Reshaping a minibinder against a DUF4252 domain-containing protein

The starting design was a helical minibinder of 76 residues that rested its second and fourth helices against a DUF4252 domain-containing protein. All structures here are computed, and every change in binding is a prediction rather than a measurement.

Target: MKKLLLLLFLIPASLLASGKKTPPAAVSFHMEGSAAEAPKFARKVNTLAGERYFRKVPEISSKDIVAFSPFPASDDRTYGIVFKLNPQASRRLQAATTMNTDKLLLALVNGQALGVVRIDKPVTDGLLVIWSGVQLKEIKLYDQIAPRIGEDQKAWKKRLKEEKKKK

Starting binder: MTELSKFLRPEYLRHLKLLYKVWKRQNSSIDVTEDEFIDMAVEVAIENGIELDTEENYQKALRKFFKFLDELVASN

Predicted structure:
Amino acid sequence: MKKLLLLLFLIPASLLASGKKTPPAAVSFHMEGSAAEAPKFARKVNTLAGERYFRKVPEISSKDIVAFSPFPASDDRTYGIVFKLNPQASRRLQAATTMNTDKLLLALVNGQALGVVRIDKPVTDGLLVIWSGVQLKEIKLYDQIAPRIGEDQKAWKKRLKEEKKKK
Amino acid sequence: MTELSKFLRPEYLRHLKLLYKVWKRQNSSIDVTEDEFIDMAVEVAIENGIELDTEENYQKALRKFFKFLDELVASN
């Protein structure tokens, strides 16, 4: 009954410990691979659906993101985030998701696995989402790397200055 | 054909349209249009006594709305 919904559940294991080399607010999305690619090209991740393998080279990373939009998650404790990609990354993601229907896409934030999403259909709108598990502190770090969706560069810089004055 | 979206600030309307895009992509088998999604968000706010007049209130309403959506998904 809830088999596919379990794939949206947070991956509880902290299998990736790379925070010291990863900039604050670093995010990356990794396509599911196979066990045959491990350990050299893929890493094993324990998910609620069992052991799966994700490629070490991300499909999308922080440099591909041009804007983001946070929203409260349904768990009342964490946030979700929508990321908007640049046009080149959007086309790359569309091609990758077209070739990998029914595969999983793993989201890492600061080296922690936050969520796994099944690719039911190609992503054609340049939008990627993490539905939950993002902390408020991480949203503040994303503000340092990109504007909110719909916010121009000037408004973004002004908001960053105002946020620094309050803290 | 009267949409409840006329009672939303433009920034909240744009945000809900963005959320519909990502939500619908992952729930394509659930027959919900963009207008219905937006109307449901406003209806959930009304049912919970939440005014959609500030960012804080909008965030409160969204929390309730995503819980509603989780139930909608589970029932399909």

On the binder's helix 2, Leu18, Leu19, Val22 and Trp23 covered a hydrophobic patch that included the target's Phe71, Val82, Leu127, Val129 and Trp131, with His15, Arg25 and Gln26 adding polar contacts. Helix 4 followed the target from Phe71 to Asp76, where a strand runs into a loop. Each round mutated the binder and was judged against the incumbent, the best design so far.

Round 1 tried L18Y/F66R, and predicted affinity fell sharply. Leu18 had nestled against the target's Val82, Leu127 and Ile149, and Phe66 against Phe71, Ser74 and Trp131. The mutant could not be placed reliably, so its contacts are unknown. A bulky ring and a charge may both have been awkward on these largely nonpolar surfaces.

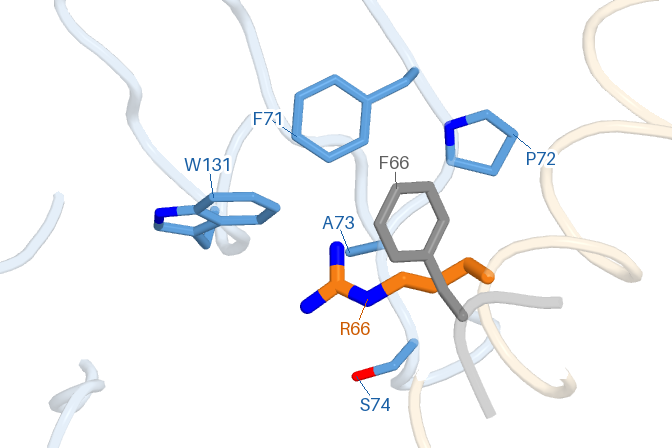
F66R near the target's Phe71, Ser74 and Trp131, with the old side chain gray, the new one orange and target residues blue. These views use one predicted model apiece and draw its polar contacts as dashes; the description keeps to bonds found in a majority of the models.

With L19N/Q26D/K67R in round 2, predicted binding was reduced. Asn19 only grazed the target's Phe71, where leucine had packed. Asp26 gave up glutamine's contact with Val117 and its hydrogen bond to Trp131, while Arg67 kept the salt bridge to Asp76 but left Ser74. Thinner coverage by helix 2 is a plausible cause.

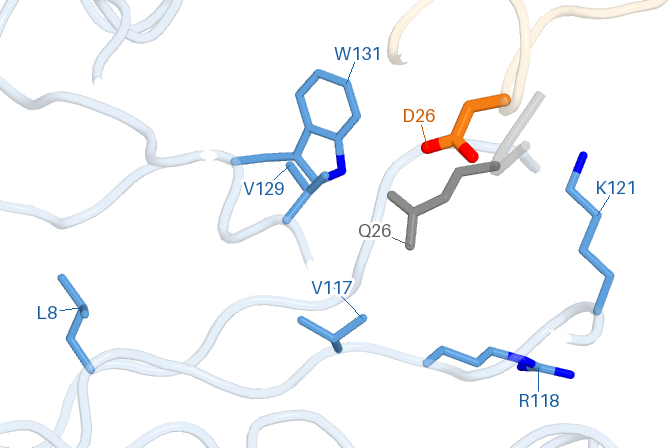
Q26D beside the target's Val117, Lys121 and Trp131.

Round 3's Q26F/R63H also came out behind in the prediction. Phe26 lay against the target's Val117, Val129 and Trp131 but could not hydrogen bond to the tryptophan, and the binder's Phe66 lost touch with that same ring. His63 stayed on Pro72 and added hydrogen bonds to Asp76 and the Ala73 backbone, apparently without making up for the losses.

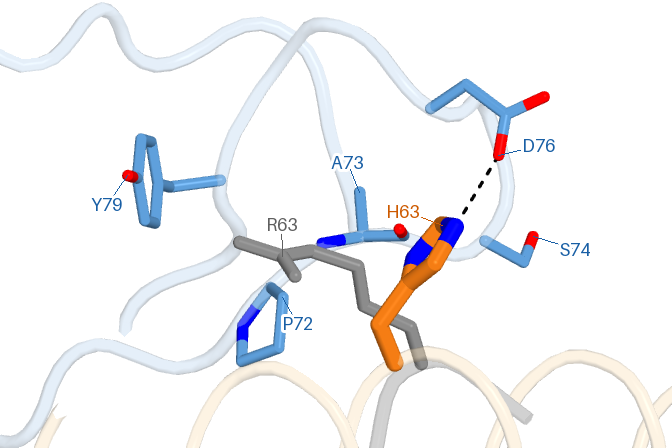
R63H among the target's Pro72, Ala73, Ser74 and Asp76.

In round 4, Y12H/L62I was predicted to bind better and became the incumbent. Position 12, on helix 2, made no lasting target contact with either side chain, and Ile62 sat on the target's Pro72 as leucine had. The gains appeared elsewhere: the binder's His15 settled against Phe71, and Arg63 reached the Ala73 backbone and formed a salt bridge with Asp75. A subtle repositioning may have helped, but neither mutation can be credited alone.

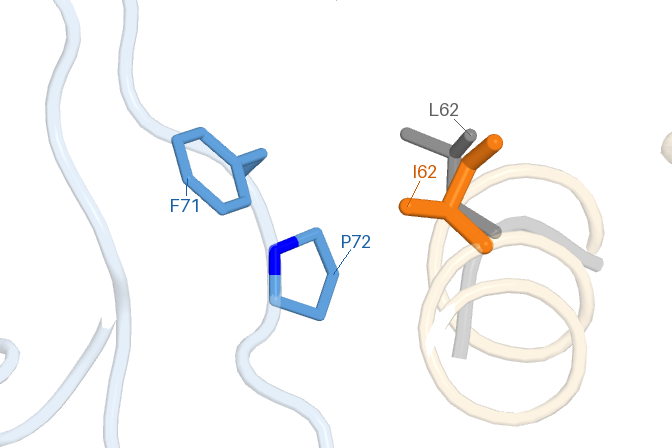
L62I next to the target's Phe71 and Pro72.

L19I/I62L/F66Q, in round 5, left predicted binding essentially unchanged and was not kept. Ile19 touched the target's Trp131 as well as Phe71, and the restored Leu62 remained on Pro72. Gln66 retained Phe71 and Ser74 but no longer reached Trp131, while the binder's Arg63 lost its polar links to Ala73, Asp75 and Thr78. Gains and losses may have cancelled.

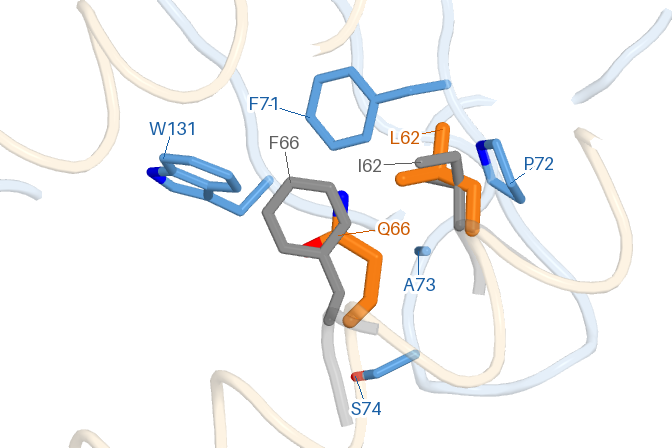
F66Q and I62L with the target's Phe71, Pro72, Ser74 and Trp131.

Round 6 tested L19I/I62L/F66M, and predicted affinity rose. Ile19 and Leu62 held the target's Phe71 and Pro72, and Met66 spanned Phe71, Ser74 and Trp131 as phenylalanine had. The binder's Arg63 again let go of Ala73 and Asp75. Only position 66 differed from round 5, so methionine was preferred to glutamine, probably because its flexible, nonpolar chain suited the target's aromatic rings. This design took over as incumbent, with Y12H still in place.

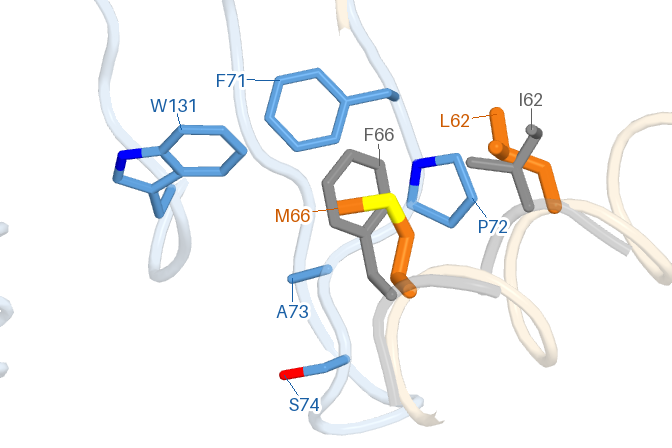
F66M and I62L with the target's Phe71, Pro72, Ser74 and Trp131.

Predicted affinity held steady with T2S/H15Q in round 7. Position 2 lay in a loop with no regular target contact. Gln15 reproduced histidine's hydrogen bonds to the target's Ser69 and the Pro70 backbone but did not pack on Phe71, suggesting that an amide could do the ring's main job.

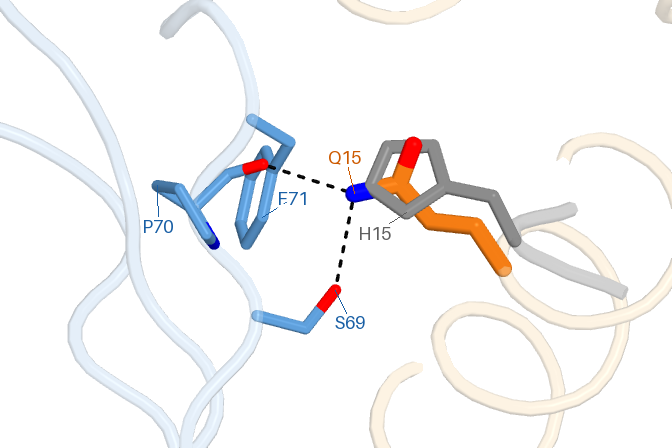
H15Q facing the target's Ser69, Pro70 and Phe71.

The round 8 mutant, I19F/K67H/V73L, was predicted to bind worse. Phe19 added contact with the target's Trp131, but the binder's Leu18 came away from Val82 and Leu127, perhaps because the larger ring shifted helix 2. His67 exchanged lysine's salt bridge to Asp76 for a hydrogen bond and left Ser74. Position 73 stayed off the interface.

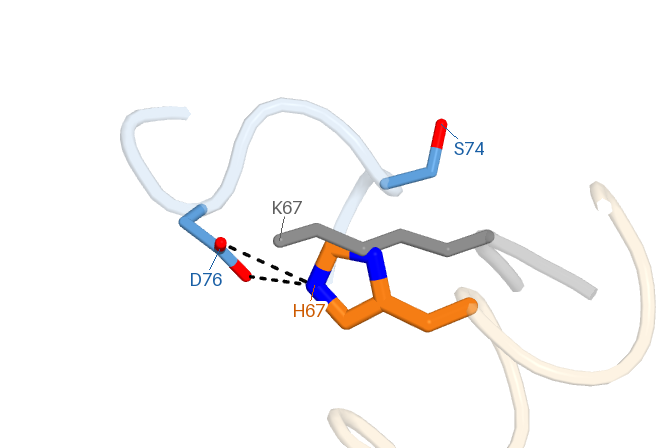
K67H near the target's Ser74 and Asp76.

For L18R/Q26N/V73I in round 9, predicted affinity was lower. Arg18 hydrogen bonded to the target's Ser69 and still met Val82 and Ile149, but it lost Leu127 and brought a charge to a hydrophobic spot. Asn26 kept the hydrogen bond to Trp131 without glutamine's packing, presumably being too short. Ile73 made no steady contact.

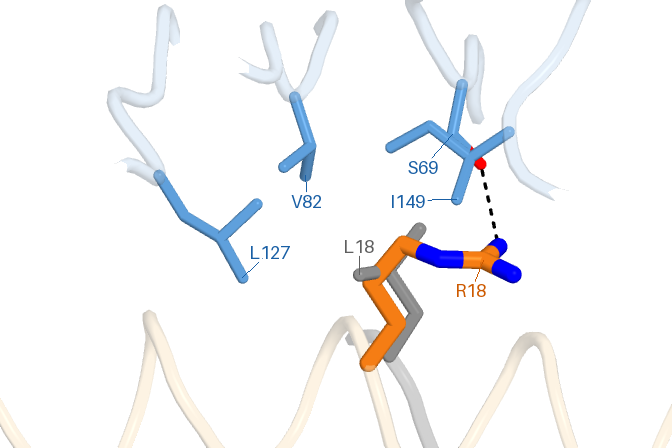
L18R among the target's Ser69, Val82, Leu127 and Ile149.

Round 10 introduced R25N/S29Q/Q59W, with little change in predicted binding. Arg25 had packed on the target's Val123, paired with Asp125 and hydrogen bonded to the Leu127 backbone, whereas Asn25 bonded to the Pro122 backbone. Gln29, in a loop, merely brushed Asp120. On helix 4, Trp59 spread over Pro70, Phe71, Pro72 and Tyr79, where glutamine had hardly made contact, which may have offset any cost of losing the arginine.

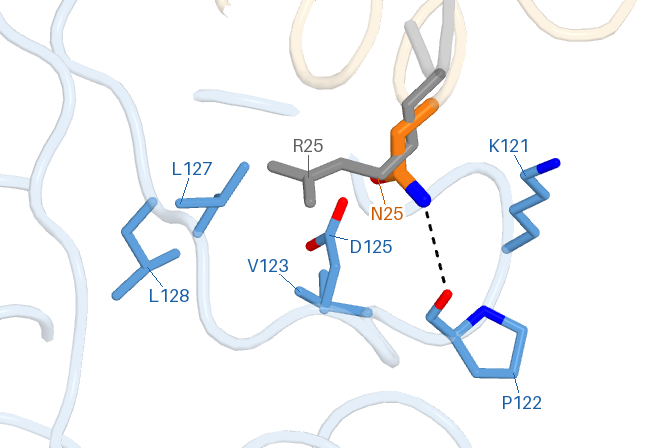
R25N beside the target's Pro122, Val123, Asp125 and Leu127.

W23M/L62Q/N76R fell far behind in the prediction in round 11. Met23 scarcely reached the target's Trp131, on which tryptophan had rested. Gln62 still touched Pro72 but offered that nonpolar ring a polar group, and the binder's Asp70 lost its hydrogen bond to Ser74. Arg76, at the binder's tail, stayed clear of the target. The changes at 23 and 62 were the likelier causes.

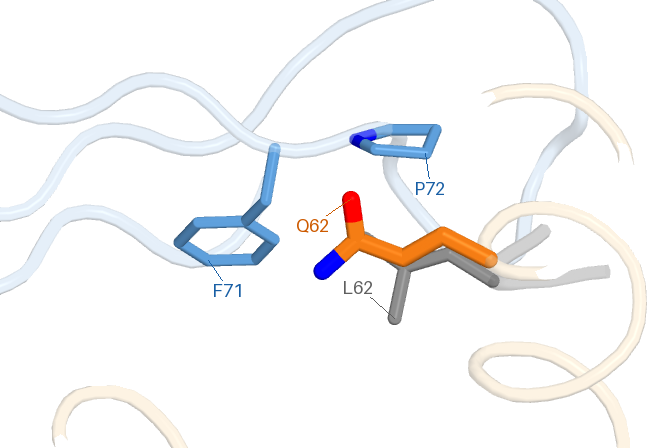
L62Q next to the target's Phe71 and Pro72.

In round 12, L18I/I30V was predicted to bind about as well as the incumbent. Ile18 kept the target's Val82 and Ile149 while missing Leu127, and loop position 30 remained off the interface. Set beside the tyrosine and arginine variants, this suggested that position 18 suited a medium-sized aliphatic side chain.

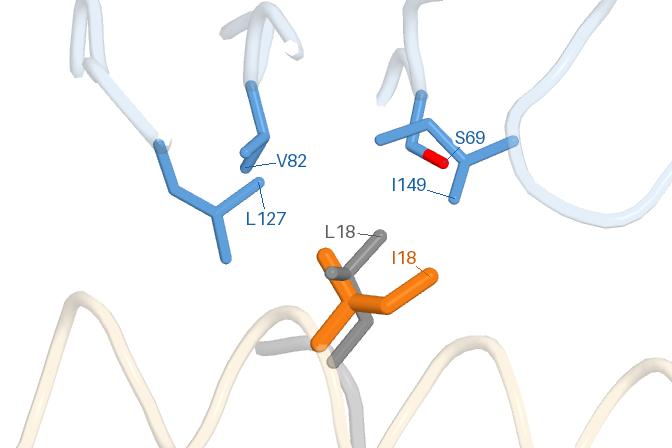
L18I with the target's Val82, Leu127 and Ile149.

Round 13 made V22I/L62E, and predicted binding was greatly reduced. Ile22 kept valine's contacts with the target's Val82, Leu127 and Val129 but lost Trp131, as did the binder's Met66. Glu62 put a charge against Pro72. The extra carbon at 22 may have disturbed a close fit, although both polar replacements at 62 had now appeared in mutants with steep predicted losses.

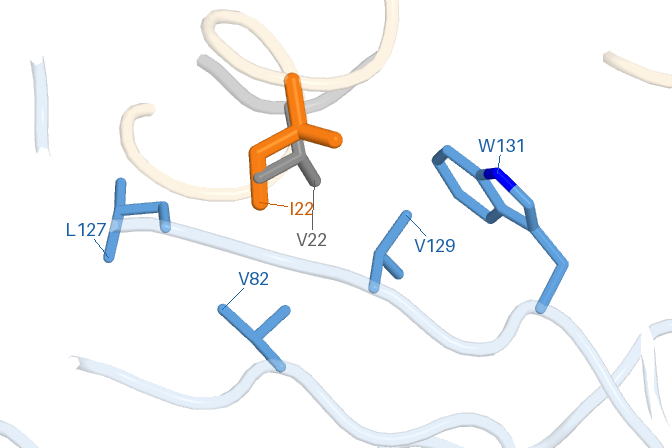
V22I among the target's Val82, Leu127, Val129 and Trp131.

S5Q/H15Q/N76Q finished level in the prediction in round 14. Position 5, on helix 1, and position 76 had no persistent target contacts before or after. Gln15 once more preserved the hydrogen bonds to the target's Ser69 and Pro70 while giving up Phe71, supporting the reading from round 7.

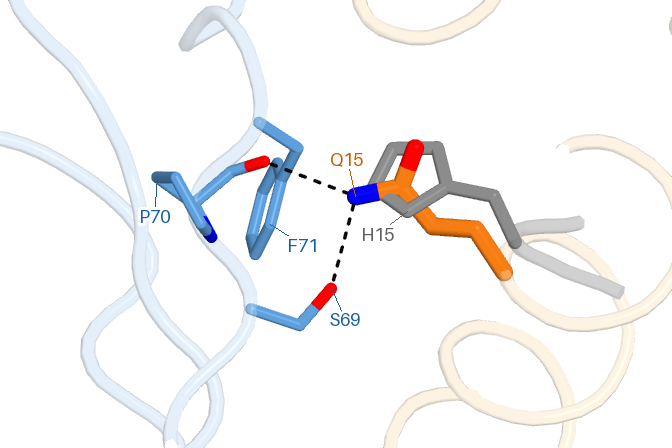
H15Q alongside the target's Ser69, Pro70 and Phe71.

With V32I/D70E in round 15, predicted affinity hardly moved. Loop position 32 did not engage the target. Glu70 kept aspartate's hydrogen bond to the target's Ser74 and also leaned against that residue, so either carboxylate seemed adequate at this end of helix 4.

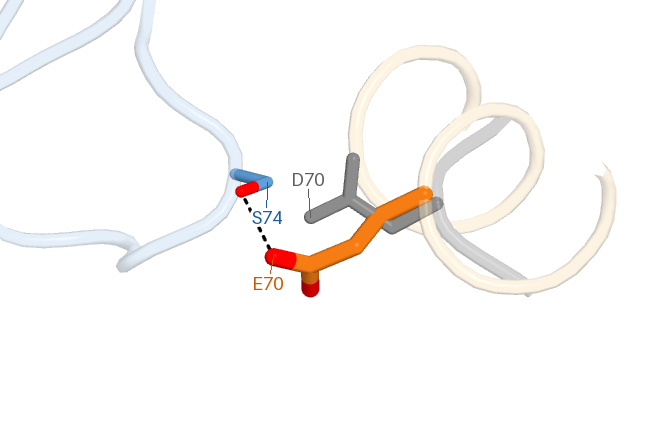
D70E near the target's Ser74.

Round 16 paired R25Y/D70E, and predicted binding was again about unchanged. Tyr25 lost arginine's links to the target's Asp125 and Leu127, but stayed on Val123 and engaged Lys121 through packing and a backbone hydrogen bond. Glu70 behaved as before. The target's loop here appeared to accept several ways of making contact.

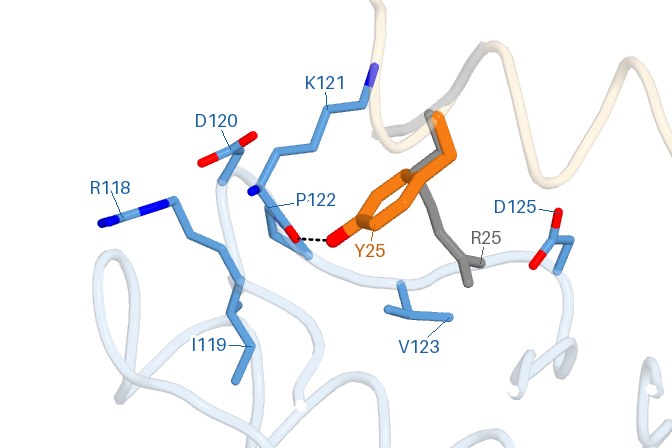
R25Y beside the target's Lys121, Val123 and Asp125.

The best design overall was the one from round 6, which differed from the start by Y12H/L19I/F66M. It was predicted to bind far better than the starting design, with a confidently modelled interface.

Final binder: MTELSKFLRPEHLRHLKLIYKVWKRQNSSIDVTEDEFIDMAVEVAIENGIELDTEENYQKALRKFMKFLDELVASN

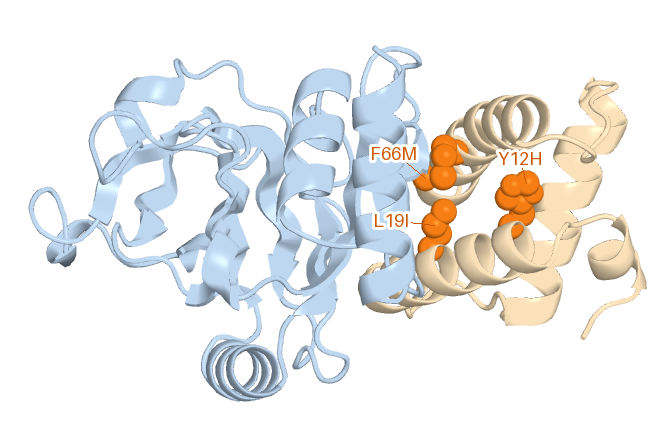
The final complex, with the target pale blue, the binder pale orange and side chains that differ from the start as orange spheres.

For this target, the predictions favored closely fitted nonpolar side chains at the center of the interface. On the binder's helix 2, that meant leucine or isoleucine at 18 against Val82 and Ile149, the same at 19 against Phe71, a compact valine at 22 and tryptophan at 23 against Trp131. On helix 4, it meant leucine or isoleucine at 62 on Pro72, and methionine at 66 across Phe71 and Trp131.

Around this center, they favored the binder's Gln26, which both packed on and hydrogen bonded to the target's Trp131, and Lys67 opposite Asp76. Histidine or glutamine served at 15, either acidic residue served at 70, and position 25 tolerated variety. Designs fared worse in the predictions when they carried charges at 18, 62 or 66, larger side chains at 18, 19 or 22, polar ones at 19 or 62, or any tested replacement for Trp23, Gln26 or Lys67. Because those mutations always came with others, each is a reason for caution rather than an isolated effect.